Substitutions in a nanobody designed against an NTF2 domain-containing protein

The target was an NTF2 domain-containing protein from Mesangiospermae, with the sequence: MEEQVETVGKAFVDHYYHLFDNDRPSLTSLYQPMSMLSFEGQRLEGTENICNKLNQLPFGQCHHAISTIDAQPSSFPGGIMVFVSGSLQLPGQDYPLRFSQMFHLIPAAEGNFFIQNDIFRLNYG

The starting nanobody, numbered sequentially along its chain like the target, was: EVQLVESGGGLVQAGGSLRLFCAASGFTISDYFMAWLRQAPGKRREWVALITSRGAKLYADSVKDRFTISRDNAKNTVSLQMNSLKPEDTAIYFCARYEGFRVDLWGQGTQVTVSS

Predicted structure:
Amino acid sequence: MEEQVETVGKAFVDHYYHLFDNDRPSLTSLYQPMSMLSFEGQRLEGTENICNKLNQLPFGQCHHAISTIDAQPSSFPGGIMVFVSGSLQLPGQDYPLRFSQMFHLIPAAEGNFFIQNDIFRLNYG
Amino acid sequence: EVQLVESGGGLVQAGGSLRLFCAASGFTISDYFMAWLRQAPGKRREWVALITSRGAKLYADSVKDRFTISRDNAKNTVSLQMNSLKPEDTAIYFCARYEGFRVDLWGQGTQVTVSS
């Protein structure tokens, strides 16, 4: 049987940005106390800190349009590294912002997948 | 009522094979990600294998090339073929359904014991 990590990674990307754009508080369920987010260079650790940051972003009702998705297995059992590039449309802005985001998605002992590492960058040029 | 019922567990010698089955009722199994997890004595439950709604399969490194997850849409079942069994595979094996990337339904589990 052939492992299809890319299919799982794409499903995760669809799920993540659907929540982000339409139900951002529900992103809490994807982070854990050991999770780490680097957002434009600001490092945050743990579910509460990460979710407070994401929910306080001045993005309003935004839309992520995904351009590319790359996924690879990581050395963690069942772990998936996911790299995303795309554009982010903010309400009232003339131009979408370019972004890149990396996720390290791993299965927890209870079976839930969670984001262990999350790195977000706006791409200015 | 939505439920998962595992079967097929038992006692087997090291190097042997065993096939587990998970029967789903109350929902269409192919609409969901489904998985097998296991819990060895004194350990946390660990993820073993997953099959997506579109049929893609993902395995923990410890079982890769020895275990195969499969789905039979006509019977509404998921199965786990376990070959080259080792004593460390001894565990209660659980079938699970995912909603999004979180488990929202568990079976009761079936015991697998691998003797040396």

Every structure and every outcome described here comes from computational prediction, and none was measured.

The first variant combined Y98E and V103T in the nanobody's CDR3 and was predicted to be strongly deleterious. Y98 had packed against target G111 and F113 and hydrogen-bonded to the G111 backbone, while V103 had also rested on G111. The variant had no reliable binding pose. Putting a charge and a hydroxyl against this largely nonpolar stretch of target strand may have been costly.

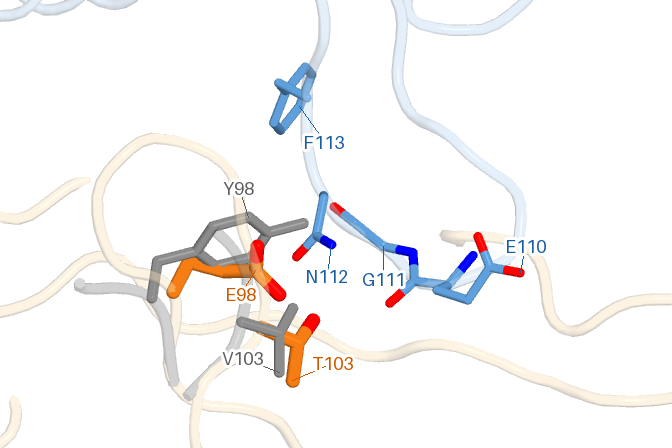
Y98E and V103T overlaid on the starting pose near target G111 and F113, with old side chains gray, new ones orange and target residues blue. The close-ups each come from a single predicted structure, whose polar contacts are dashed; the description keeps to bonds found in a majority of the models.

Y59T in CDR2, together with R102W in CDR3, was also predicted to be highly deleterious. Y59 had made no consistent contact with the target, whereas R102 had lain against target S29 and N112 and hydrogen-bonded to the S29 backbone. The new complex could not be modelled with confidence. A rigid indole may fit poorly there, although Y59T could equally have disturbed the nanobody itself.

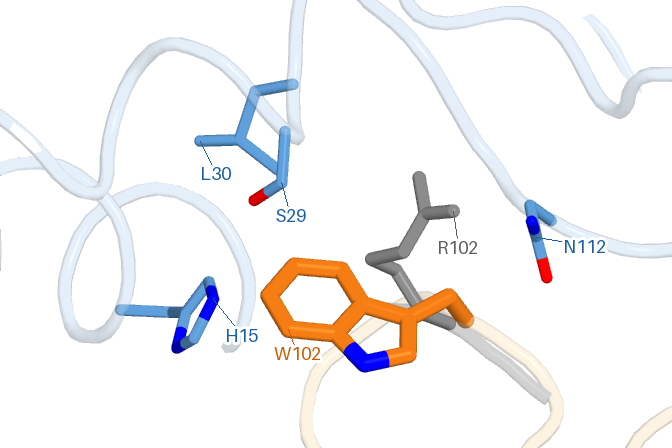
R102W beside target H15, S29, L30 and N112.

Pairing F33Y in CDR1 with Y59K gave a strongly deleterious prediction. F33 had packed on A11 in a target helix, and tyrosine only grazed that residue. Position 59 still had no steady partner. Elsewhere, nanobody L58 gained contact with target V8, and nanobody F101 lost target L105. The added hydroxyl may have been unwelcome beside a methyl group, but these modest shifts did not fully explain so large an effect.

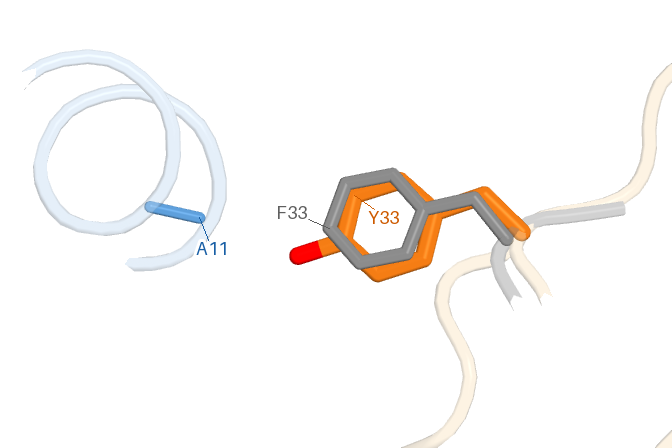
F33Y next to target A11.

The next variant, L50Q in CDR2 with V103Y, was predicted to be severely deleterious. L50 had packed on target F113, and V103 had sat against target G111 while its backbone hydrogen-bonded to target N112. No dependable pose emerged. Either a polar amide facing a phenyl ring or a large ring replacing the compact valine could have been responsible.

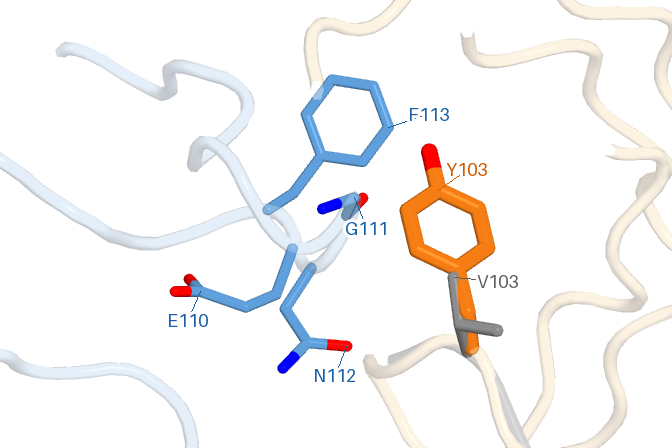
V103Y superimposed on the starting pose, with target residues E110 to F113.

For L58F in CDR2 with V103A, the prediction was again strongly deleterious. L58 had contacted target I80, but the variant could not be placed reliably on the target. Both substitutions kept a nonpolar side chain, which suggested that size and shape mattered too: phenylalanine is larger and flatter than leucine, and alanine offers less surface to target G111 than valine.

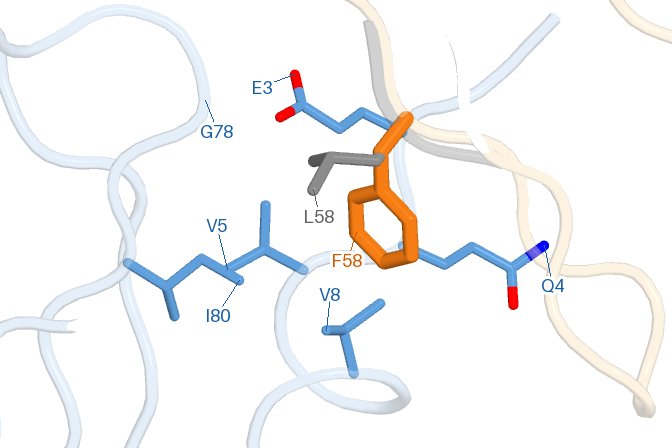
L58F overlaid on the starting pose near target Q4, V8 and I80.

A56M in CDR2 and R102K were together predicted to be very deleterious. The methyl group of A56 had fitted against Q4 and T7 on the target's first helix, where methionine may have lacked room. Lysine kept the charge of R102, though not its flat guanidinium group. With no trustworthy pose, the two effects could not be separated.

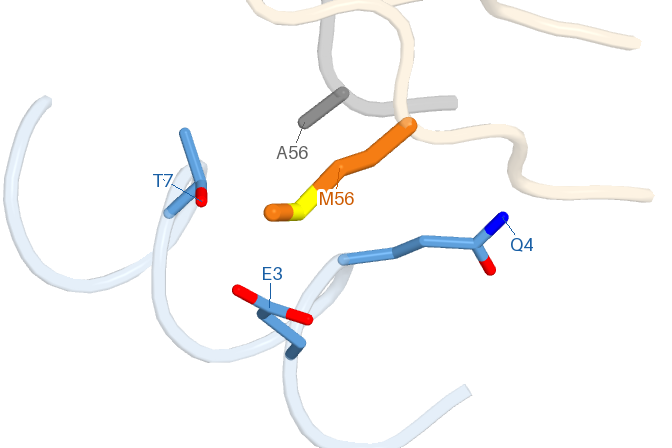
A56M beside target E3, Q4 and T7.

Combining L50G with V103T was predicted to be strongly deleterious, and the binding pose became uncertain. Glycine removed the side chain that had reached target F113 and may also have loosened the nanobody backbone. Threonine has nearly the shape of valine but replaces a methyl with a hydroxyl, a plausible liability against target G111. Neither substitution was tested alone.

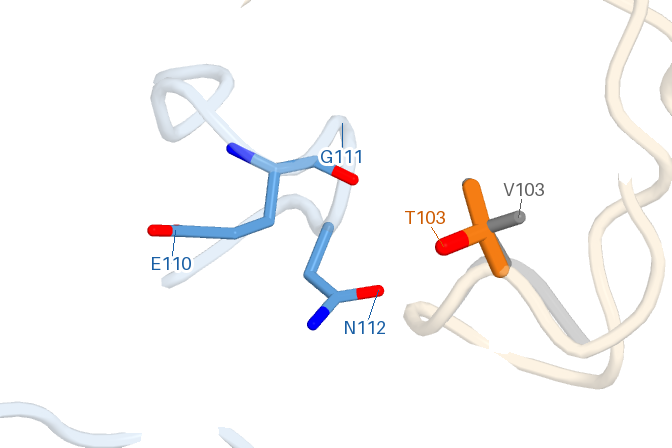
V103T laid over the starting pose near target E110, G111 and N112.

A large deleterious effect was likewise predicted for L58P with Y98S, which gave no well-defined complex. Serine is too short to reproduce the packing of Y98 on target G111 and F113. Proline, replacing the leucine that had touched target I80, removes a backbone hydrogen-bond donor and may have distorted the end of CDR2.

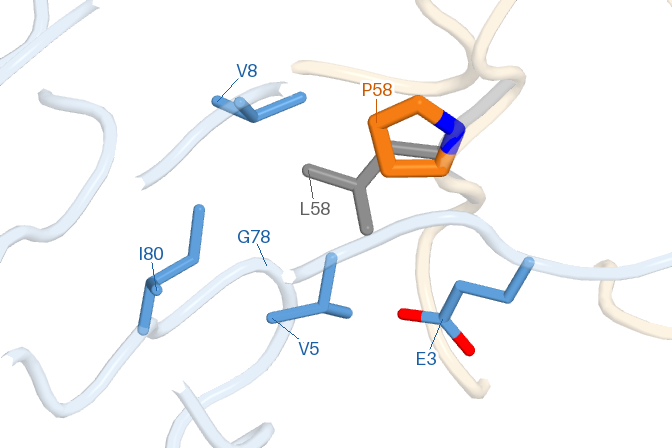
L58P superimposed on the starting pose near target V5, V8 and I80.

The CDR3 pair Y98M and R102S was predicted to be deleterious, though less so than the preceding variants. Methionine still packed on target F113 but lost the tyrosine's packing and hydrogen bond at G111. Serine made only marginal contact with target S29 and N112. New contacts from nanobody L58 to target F113 and from nanobody F101 to target V8 apparently did not compensate for this thinner coverage.

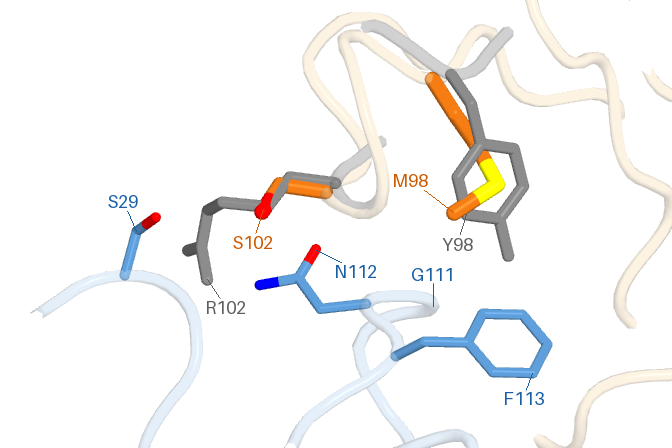
Y98M and R102S with target S29, G111, N112 and F113.

L58S with F101Y in CDR3 was predicted to be highly deleterious. F101 had occupied a mostly hydrophobic site formed by target A11, F12, H15, L105 and F113, and had shared a backbone hydrogen bond with F113. The variant could not be positioned confidently. A tyrosine hydroxyl may have been hard to accommodate in that site, while serine shortened the side chain that had reached target I80.

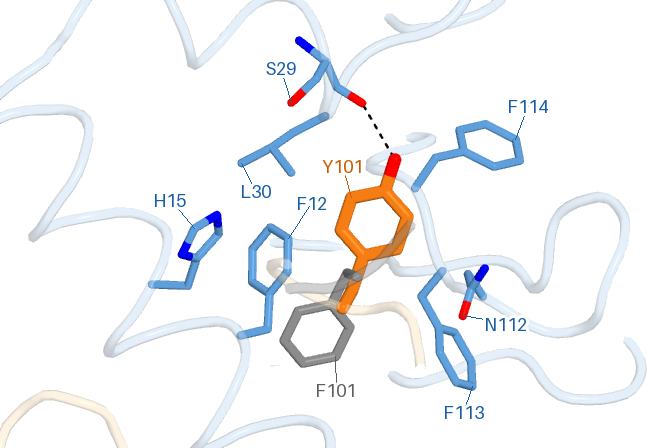
F101Y among target residues including F12, H15, L30 and F113.

When F101Y was paired with L58V, the prediction remained strongly deleterious and the pose unresolved. Valine preserves the hydrophobic character of leucine, so its failure to rescue the design cast more suspicion on the shared tyrosine. This was not proof, because position 58 had changed in both variants.

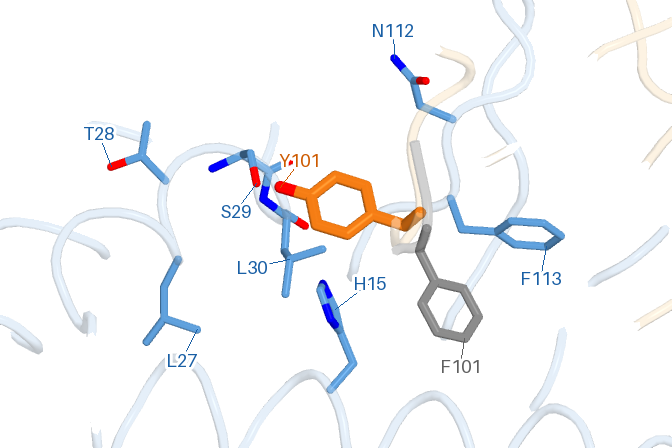
F101Y overlaid on the starting pose near target H15, S29, L30 and F113.

A56V with L58F, both in CDR2, was predicted to be severely deleterious. The substitutions enlarged the side chain facing target Q4 and T7 and the one facing target I80. No convincing pose was found, and crowding was a reasonable inference. The starting design, with none of these substitutions, was still the current lead.

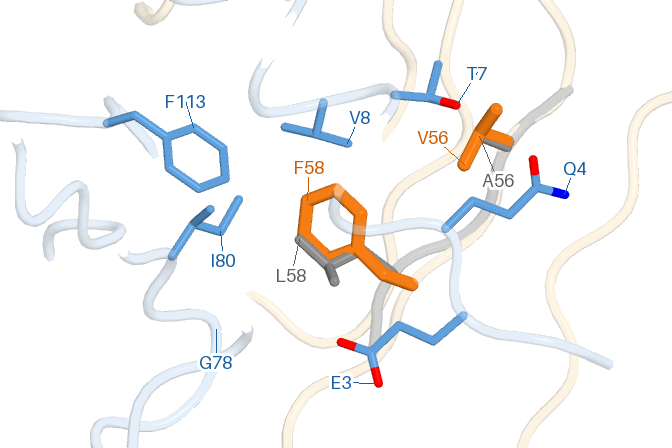
A56V and L58F laid over the starting pose near target Q4, T7, V8 and I80.

The CDR2 substitutions T52S and R54E were predicted to be beneficial. T52 had brushed target V8, and serine instead lightly touched T7. R54 had lacked a steady partner, whereas glutamate packed on target T7. Nanobody L58 exchanged target I80 for Q4, V5 and V8, and framework R44 lost target A109. CDR2 thus seemed to settle more closely on the first helix, although neither substitution could be credited alone. Both were carried forward in the current lead.

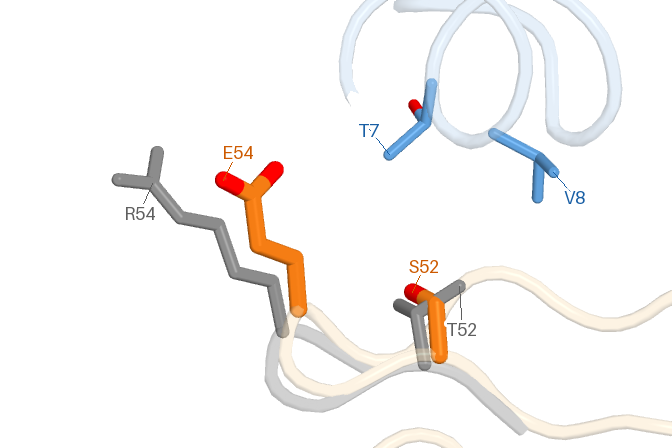
T52S and R54E beside target T7 and V8.

On this background, F101V with R102N was predicted to be strongly deleterious. In the current lead, F101 reached target V8 as well as A11, F12, H15, L105 and F113, and R102 packed on target S29 and N112. The variant had no reliable pose. Valine probably left much of the phenylalanine site empty, and asparagine shortened the neighboring side chain as well.

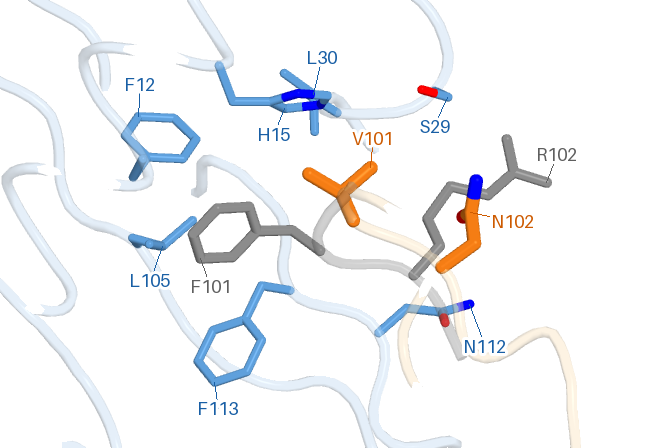
F101V and R102N superimposed on the current lead's pose near target F12, H15, S29, N112 and F113.

L50P with V103I was predicted to be beneficial. Proline made only slight contact with target F113, while isoleucine preserved the valine's packing on target G111 and its backbone hydrogen bond to N112. Nanobody L58 moved from target Q4, V5 and V8 onto F113. Framework W47 gained packing and a backbone-to-backbone hydrogen bond with target A109, in the loop between two strands. The advantage may have come from this reseating, since the substituted residues gained no new partners. Both substitutions entered the current lead.

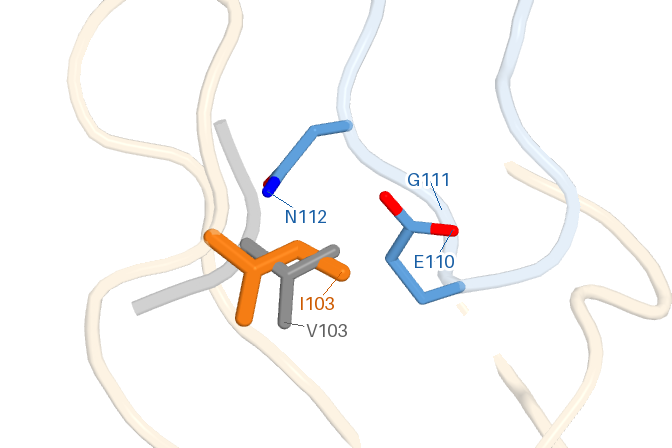
V103I with target E110, G111 and N112.

P50I together with R102I was predicted to be beneficial as well. Isoleucine at position 50 packed on target P107 and F113, two nonpolar rings well suited to a branched hydrocarbon. I102 kept the packing on target S29 and N112 without the arginine's hydrogen bond to S29, so that bond and the positive charge appeared dispensable. Nanobody W47 added hydrogen bonds to the backbone of target P107 and A108 and packed on G111. This variant became the current lead, with the credit shared by the pair.

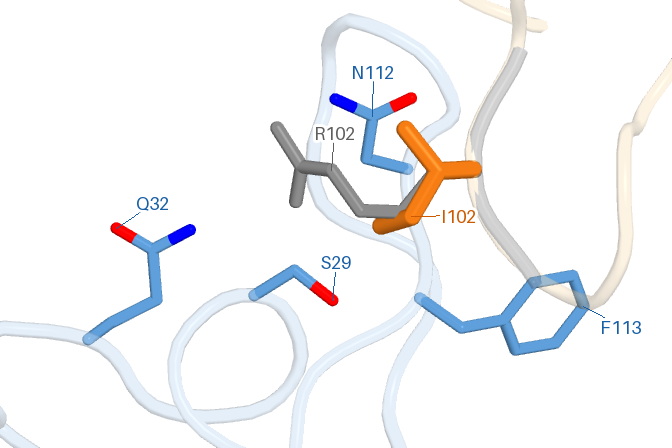
R102I beside target S29, Q32, N112 and F113.

For A56Q with F101M, the predicted effect was strongly deleterious, and the complex was no longer well defined. Glutamine put a longer side chain where A56 had met target Q4 and T7. Methionine is hydrophobic, but its flexible chain may have been a poor replacement for the ring that lay among target A11, F12, H15 and F113. Neither substitution was kept.

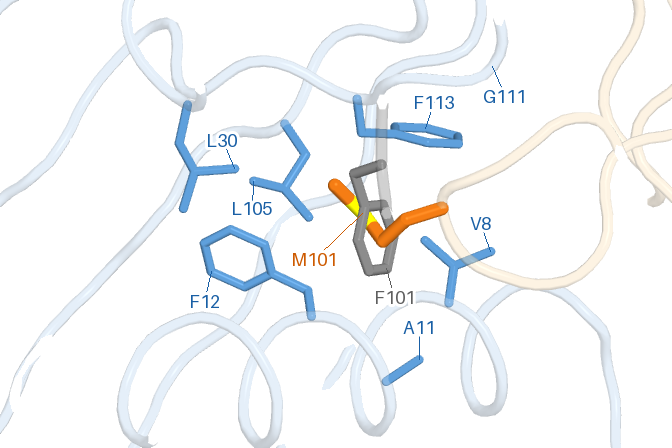
F101M among target residues including V8, A11, F12 and F113.

The best design overall therefore carried L50I, T52S, R54E, R102I and V103I. Its interface was modelled with confidence, and it was predicted to be far better than the starting nanobody. Its sequence was: EVQLVESGGGLVQAGGSLRLFCAASGFTISDYFMAWLRQAPGKRREWVAIISSEGAKLYADSVKDRFTISRDNAKNTVSLQMNSLKPEDTAIYFCARYEGFIIDLWGQGTQVTVSS

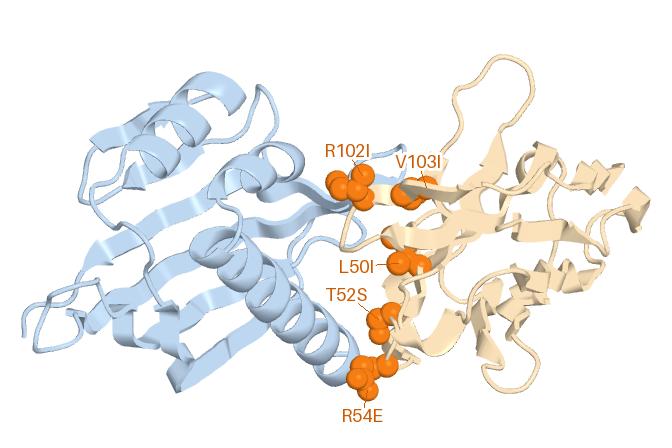
The whole final complex, with the target pale blue, the nanobody pale orange and the side chains that differ from the start shown as orange spheres.

For this target, the predictions favored nonpolar packing around target F113, supported by hydrogen bonds involving the backbone. In CDR3, they favored phenylalanine at position 101, between the target's first helix and F113, and tyrosine at 98, against target G111 and F113. Isoleucine suited position 102 beside target S29 and N112, position 103 over target G111, and position 50 against target P107 and F113. Framework W47, which was never substituted, covered target P77, G78 and the turn from P107 to G111. Along the first helix, the preferred combination was nanobody F33 on target V8 and A11, a small A56 on target Q4 and T7, and S52 with E54 near target T7. Leucine remained the choice at position 58, finally resting on target F113.

The predictions argued against replacing nanobody F33, L58, Y98 or F101, enlarging A56, or putting a polar, very small or aromatic side chain at position 103. They also disfavored glutamine or glycine at 50, and variants that changed Y59 or placed tryptophan, lysine, serine or asparagine at 102. Because every variant carried two substitutions, these preferences apply most securely to the combinations that were modelled.